Side-chain substitutions in a minibinder against a DnaD domain-containing protein

The starting design was an 83-residue helical minibinder that rested its second and third helices against a DnaD domain-containing protein from Eubacteriales. All structures and binding outcomes described here came from computation, and none was measured.

Target sequence, possibly a single domain of the protein: MAVFRQIHIDFWQDGFILDLTPEEKYFYLYLMTNSKTTQCGVYELPKRIIETETGYNRETIEKLLDRFKDYEKIIYDKDTNEIFIYNWVKYNKIVSPKVKKCVEKELRAIKSKKLINLFLNECSKYGYSIDTLSIPIPKVEINFKNHYGEEKEKKEK

Starting binder sequence: GKEKLEKRKKEFAEIIFEAFKEVVRQNPDIDLDNALIQADKLIQDQYDEFFKEGEGGITEDNLEEVWEMVEELVKEQFPYFFQ

Modelled complex:
């Protein structure tokens, strides 16, 4: 469990951030610094927790989550109440052995295979190596069951 | 060659250990693994400095040795984490 999160002062000079409303600036900072954050930037964040910690009502939170999804800054999985933050690992590097082990443990707790895949793509983008053998990722064999649907298409001619 | 690399590893280990001491000082109830992770966060901007410089540079492969040095310093000065 982290004690603190650091925000680079360049946050305030980023062109995307400059164009955000005050509520959006606050909400984006909240997503990066709240009590549920992890080293990997994929974590469970129930909307009830967001309400309690930010003071916003449910309608406002849902609008803000949708806006940051549209901005391509997050993906929120409504089925699992988990969030993924793009570019998190750019500012929270996964280099040391202790951080790598922590990230591997954190990913084992994530239910959304979609968000795990998004995280792994970010690791590849930034050149971080982690042990994928211990985390639940969708494999080609999982997509093997979709091959079943292709056979139905052939029957229809 | 190798004497220079060993000296740099010790130097980096000391920088990390100073960050670790600050984390523990500010957070007396923190557990060991979290203290090490937070120390890492405090020194992340210094990885580039220590990784450059050809033969004298620290690599990802020998970074484990740096963190082993840090853990030895922790065992020596903070033995209560190992009780």
């Amino acid at each position: 469990m982290a004690v603190f999160r650091q925000i680079h002062i360049d946050f305030w000079q980023d062109g995307f951030i400059l164009d955000l409303t005050p509520e959006e600036k606050y909400f984006y900072l909240y997503l990066m610094t709240n009590s549920k954050t992890t080293q990997c930037g994929v974590y469970e964040l129930p909307k009830r927790i967001i309400e309690t910690e930010t003071g916003y009502n449910r309608e406002t939170i849902e609008k803000l989550l949708d806006r940051f999804k549209d901005y391509e800054k997050i993906i929120y999985d409504k089925d699992t109440n988990e969030i993924f933050i793009y570019n998190w690992v750019k500012y929270n590097k996964i280099v040391s052995p202790k951080v790598k082990k922590c990230v591997e443990k954190e990913l084992r707790a994530i239910k959304s295979k979609k968000l795990i895949n998004l995280f792994l793509n970010e690791c590849s983008k930034y050149g971080y190596s982690i042990d994928t053998l211990s985390i639940p990722i969708p494999k080609v064999e999982i997509n093997f069951k979709n091959h079943y649907g292709e056979e139905k298409e052939k029957k229809e001619k | 060659g190798k004497e220079k690399l060993e000296k740099r590893k010790k130097e980096f280990a000391e920088i990390i250990f100073e960050a670790f001491k600050e984390v523990v000082r500010q957070n007396p109830d923190i557990d060991l693994d979290n203290a090490l992770i937070q120390a890492d966060k405090l020194i992340q901007d210094q990885y580039d400095e220590f990784f450059k410089e050809g033969e004298g540079g620290i690599t990802e492969d020998n970074l484990e040795e740096v963190w082993e040095m840090v853990e030895e310093l922790v065992k020596e000065q903070f033995p209560y984490f190992f009780q």

On binder helix 2, N34, Q38 and L42 lay along the target's N-terminal loop, at M1 and F4. Binder L36, I37 and D40 met the target stretch from S96 to C102, where a loop runs into a helix, while binder K41 and Q44 hydrogen-bonded to target Q39 and the K93 backbone, respectively. Binder Y47, F51 and L63 gathered around target V95. From helix 3, W67 covered target S96 and P97, and E60 formed a salt bridge with target K100. Each variant was made from and compared with the running best, initially this design.

The first variant, I37→N with E71→Y, was expected to reduce affinity sharply. Binder I37 had packed against target Q39, K98 and C102, whereas E71 on helix 3 only grazed K98. The variant could not be placed reliably on the target, so its new contacts were unknown. A polar amide may have been a poor replacement for the hydrophobic isoleucine, although the two substitutions were not separated.

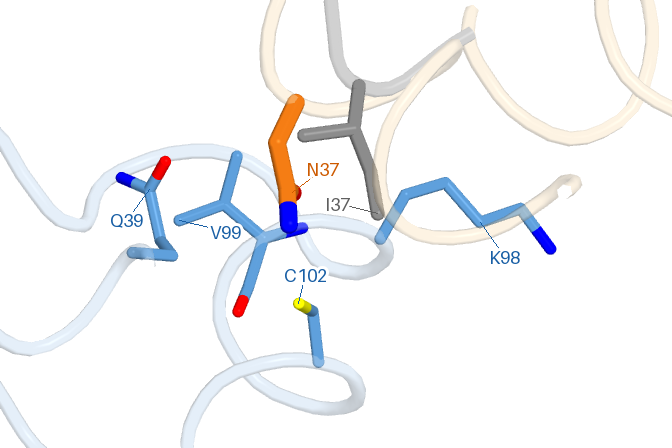
Binder I37→N beside target Q39, K98, V99 and C102, with the old side chain in gray, the new one in orange and target residues in blue. In every panel, a dashed line is a polar contact in that particular model; some don't hold up in repeat predictions, and the text doesn't count them.

Combining I37→D, K41→Y and Y47→M on helix 2 also gave a large predicted reduction in affinity. No dependable binding arrangement emerged. Aspartate would put a charge where isoleucine had packed, tyrosine might not reproduce the lysine's hydrogen bond to target Q39, and methionine removed a ring from beside target V95. Any of these could have contributed.

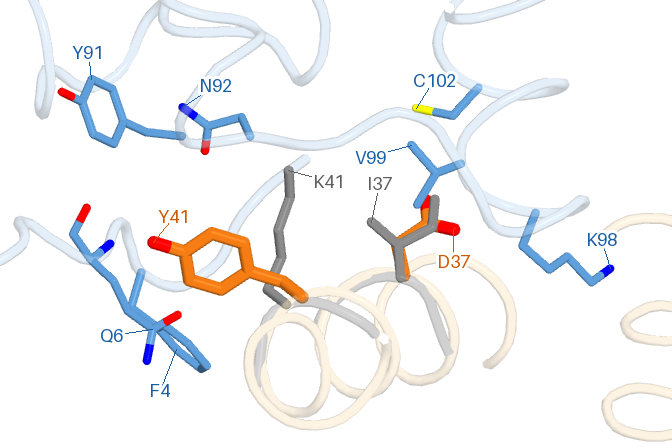
Binder K41→Y and I37→D laid onto the earlier design's pose, with target F4, Q6, Y91, N92, K98, V99 and C102.

With D40→T and D48→E, both on helix 2, affinity was expected to fall steeply. Binder D40 had hydrogen-bonded to target S96 and lain against V99, while binder D48 scarcely reached target K93. The new complex was too uncertain to interpret, but losing the carboxylate at position 40 seemed a likelier cause than lengthening a peripheral acid.

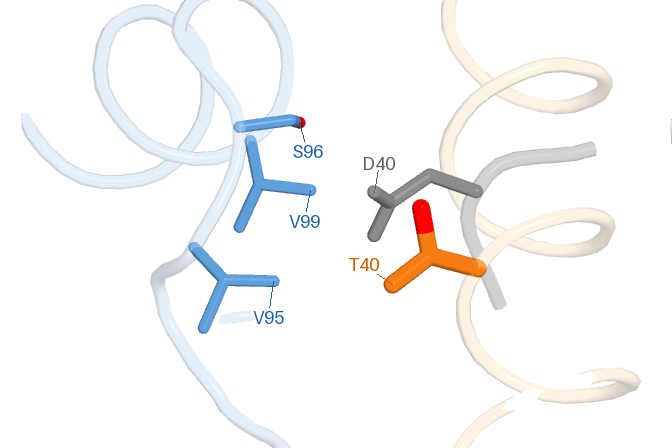
Binder D40→T with target V95, S96 and V99.

The pair Q38→E and W67→V was expected to reduce affinity greatly. Binder Q38 had rested on target F4, and W67 on target S96 and P97; their replacements could not be positioned with confidence. Aromatic rings stack well against proline, so the small valine plausibly left that surface uncovered. A new charge beside target F4 may have added to the cost.

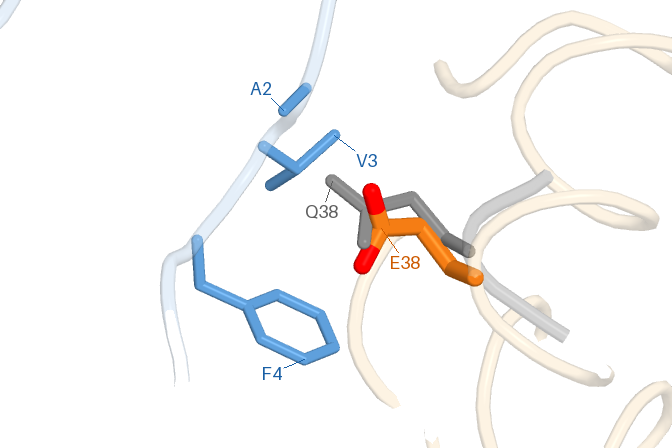
Binder Q38→E with target A2, V3 and F4.

A variant carrying Q38→R, L42→A and Q44→N had far lower predicted affinity than the running best, and no well-defined binding mode. Binder Q38 and L42 had both contacted target F4, and alanine offered that ring much less hydrophobic surface than leucine. Asparagine, a methylene shorter than glutamine, may also have fallen short of the target K93 backbone.

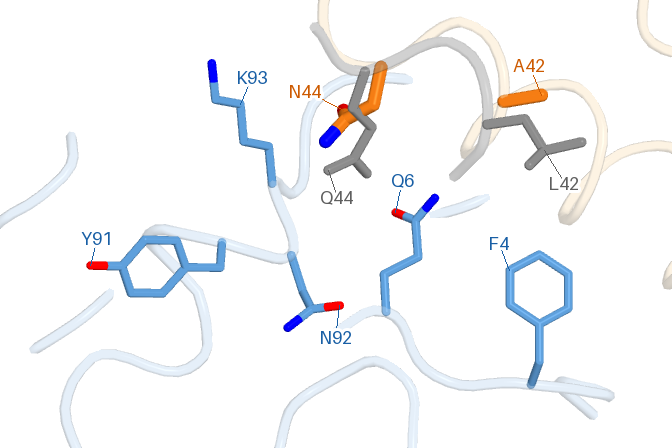
Binder Q44→N and L42→A with target F4, Q6, Y91, N92 and K93.

Together, L36→Q, Q38→Y and E60→K were expected to leave affinity about unchanged, and they were not kept. Binder Q36 still lay against target K98. Binder Y38 reached further than the glutamine had, covering target A2, V3 and F4 and hydrogen-bonding to R5, Q39 and the V3 backbone. However, position 60 traded its salt bridge with target K100 for a hydrogen bond to the target G127 backbone, and binder N34 lost its packing against target M1. These gains and losses may have cancelled.

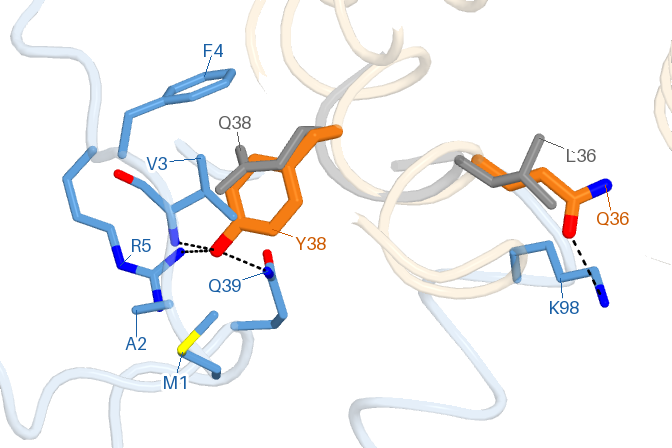
Binder Q38→Y and L36→Q with target M1 to R5, Q39 and K98.

Introducing L36→D, Q44→W and L63→K was expected to reduce affinity. The two binder leucines had contacted target K98 and V95, respectively, and both became charged. Binder Q44 gave up the amide that had bonded to the target K93 backbone for a bulky ring. With the variant's placement uncertain, none of these changes could be singled out.

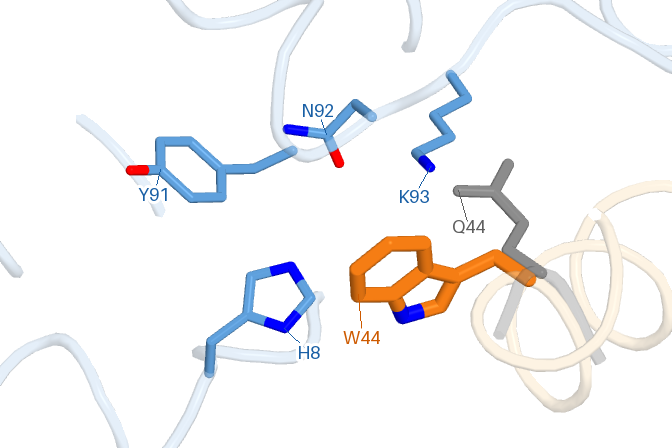
Binder Q44→W with target H8, Y91, N92 and K93.

For N34→D with K41→F, predicted affinity stayed roughly level, and the starting design remained the running best. Binder N34 had hydrogen-bonded to the target M1 backbone, but D34 only brushed target M1 and A2. Binder F41 leaned on target Q6 in place of the lysine's bond to Q39. Nearby, binder Q38 gained a hydrogen bond to the target F4 backbone, while binder I37 and L42 lost contact with target Q39 and F4, respectively. The interface appeared to rearrange without net benefit.

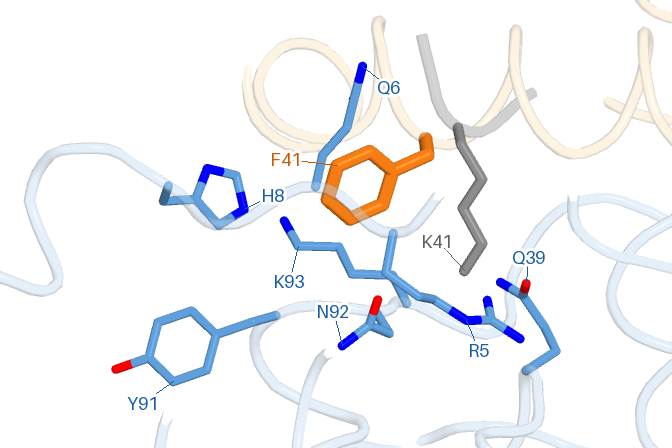
Binder K41→F with target R5, Q6, H8, Q39 and Y91 to K93.

The substitutions I37→L, Q38→R and E60→S lowered the expected affinity and left the binder's position unresolved. Leucine branches further from the backbone than isoleucine and might have fitted less well against target Q39, K98 and C102. Arginine also brought a charge near target F4, and serine could not maintain the salt bridge to target K100, so the cause remained open.

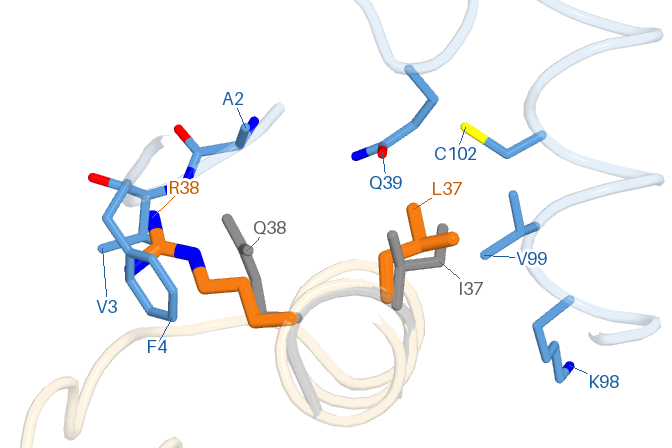
Binder I37→L and Q38→R laid onto the earlier design's pose, with target A2 to F4, Q39, K98, V99 and C102.

Pairing Q38→V with Y47→L was likewise expected to reduce affinity. The original side chains had contacted target F4 and V95, respectively, and no trustworthy contacts were available for the new ones. Both replacements were smaller and may have failed to span the gap to the target.

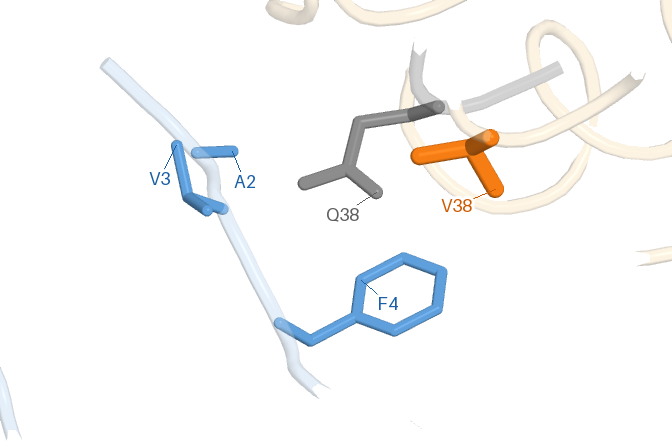
Binder Q38→V with target A2, V3 and F4.

The combination of K41→R and W67→F was expected to enhance affinity greatly, and it became the running best. Binder R41 kept the hydrogen bond to target Q39, added one to the K93 backbone, and packed against N92 and V99. On helix 3, F67 retained the tryptophan's contacts with target S96 and P97 and also reached K98. Binder Q44 stopped packing against target K93 but gained a hydrogen bond to the Y91 backbone. Arginine's guanidinium group can donate hydrogen bonds in several directions, which probably suited a site between separate target loops, while phenylalanine preserved an aromatic face for the proline. Neither substitution was tested alone, so the gain belonged to the pair.

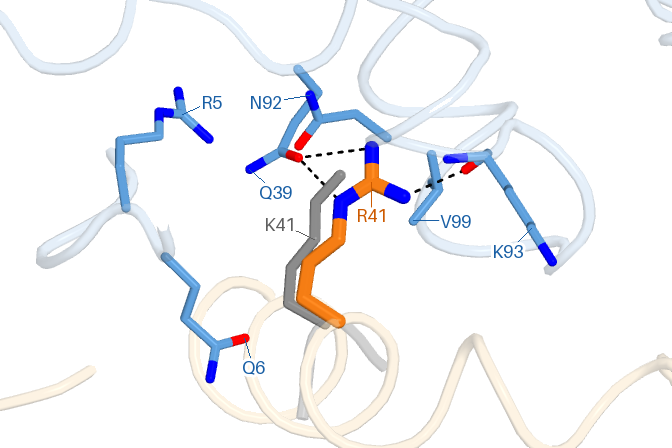
Binder K41→R with target R5, Q6, Q39, N92, K93 and V99.

On that background, L36→F, I37→V and Q38→M were expected to enhance affinity further, and all three were carried forward. Binder F36 lay against target K98, as the leucine had. Binder V37 kept the contacts with target Q39, K98 and C102 and added V99. Binder M38 covered target A2, V3 and F4, where the glutamine in the running best had touched A2 and F4. The salt bridge between binder D33 and target K98 was lost. Valine's isoleucine-like branching and methionine's flexible, nonpolar length may have improved the packing enough to outweigh this, although individual contributions were not resolved.

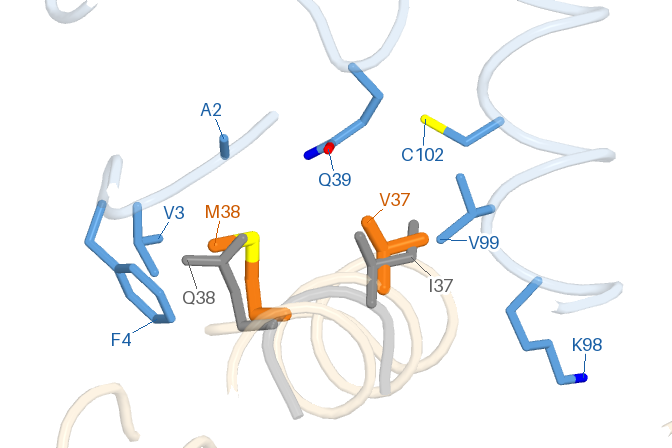
Binder I37→V and Q38→M with target A2 to F4, Q39, K98, V99 and C102.

Adding K4→L on helix 1 and E68→L on helix 3 made little difference to predicted affinity, and neither was retained. Both binder positions lacked persistent contact with the target before and after substitution, consistent with the neutral result.

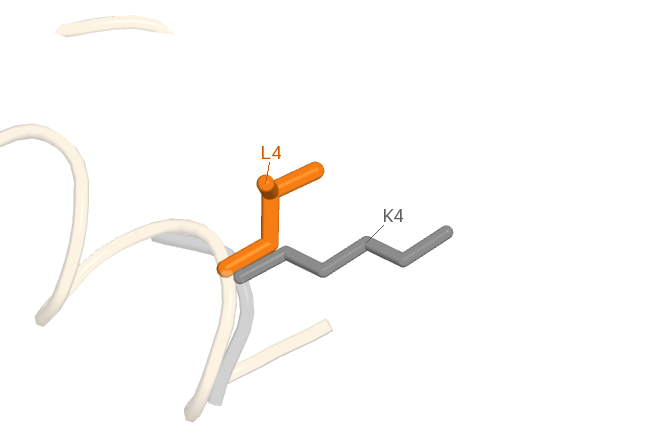
Binder K4→L, with no target residue close enough to be drawn.

When M38→L, D40→Y and Q44→L were introduced on helix 2, a large reduction in affinity was expected. Binder M38 had covered target A2 to F4, D40 had bonded to target S96, and Q44 had bonded to the target backbone at Y91 and K93. The variant had no reliable placement. Leucine's side chain cannot form hydrogen bonds and tyrosine is much bulkier than aspartate, so disruption of these polar contacts was a reasonable explanation, though a poorer fit at position 38 was also possible.

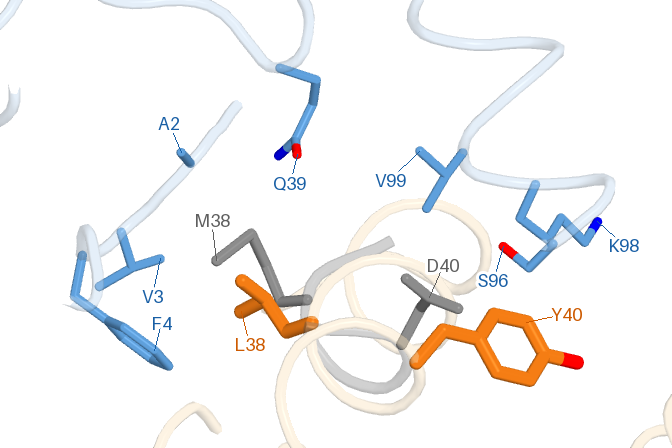
Binder M38→L and D40→Y with target A2 to F4, Q39, S96, K98 and V99.

A variant with K4→L and N34→D was expected to bind about as tightly as the running best, which stayed in place. Binder position 4 again made no lasting contact. Binder D34 packed against target M1 and hydrogen-bonded to its backbone just as the asparagine had, suggesting that either of these similarly shaped side chains could serve.

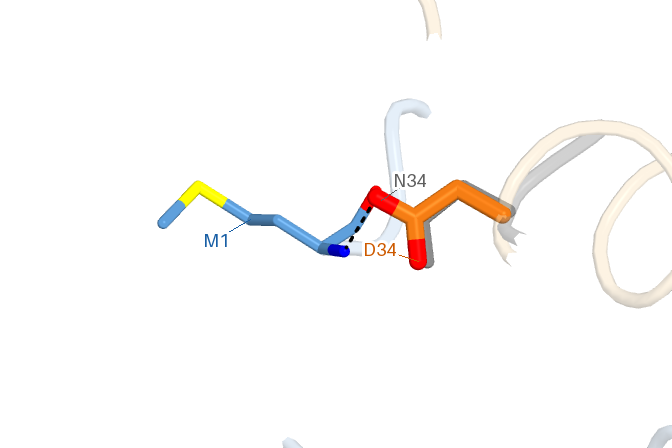
Binder N34→D with target M1.

With R25→E and N34→D, expected affinity was essentially unaltered, and the pair was not adopted. The charge reversal at binder position 25, on helix 1, involved no stable contact with the target, and D34 again preserved the interactions with target M1.

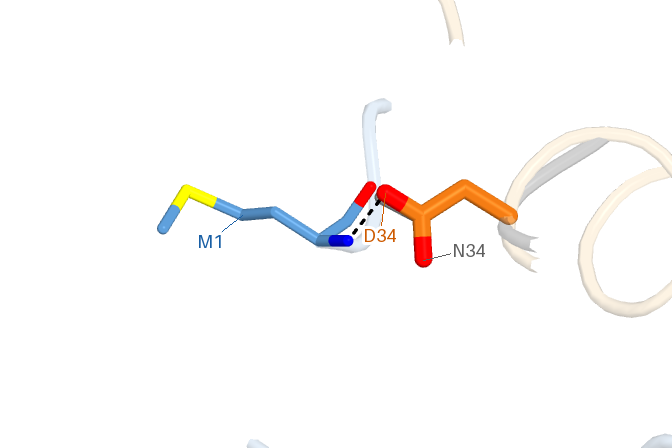
Binder N34→D shown next to target M1.

The best design overall therefore carried L36→F, I37→V, Q38→M, K41→R and W67→F. Its predicted affinity was far higher than that of the starting design, and its interface was modelled with confidence.

Final binder sequence: GKEKLEKRKKEFAEIIFEAFKEVVRQNPDIDLDNAFVMADRLIQDQYDEFFKEGEGGITEDNLEEVFEMVEELVKEQFPYFFQ

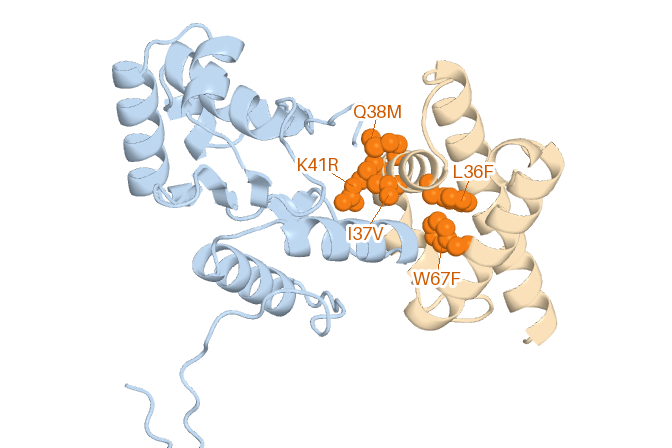
The whole final complex, with the target in pale blue, the binder in pale orange and side chains that differ from the start as orange spheres.

Overall, the predictions favored a binder whose helix 2 combined nonpolar packing with well-placed hydrogen bonds. The preferred packing residues were a small, β-branched hydrophobic side chain at position 37, against target Q39, K98, V99 and C102; phenylalanine at 36, beside target K98; and methionine at 38 with leucine at 42, along the target's N-terminal loop. The preferred polar residues were aspartate at 40 for target S96, arginine at 41 to bridge target Q39 and the K93 backbone, and glutamine at 44 for the target backbone at Y91 and K93. An aromatic ring at 67 covered target P97, and binder Y47, F51 and L63 enclosed target V95. Around these, binder D33, D48 and E60 paired with target K101, K93 and K100, respectively, matching acids to a lysine-rich surface.

The predictions disfavored variants with polar or charged residues at binder position 37, replacements for D40 or Q44, smaller side chains at 42 or 47, a charge at 63, or loss of the ring at 67. Because substitutions were always made in groups, these preferences remained inferences. Position 34 accepted asparagine or aspartate, and the changes at 4, 25 and 68 offered no predicted advantage.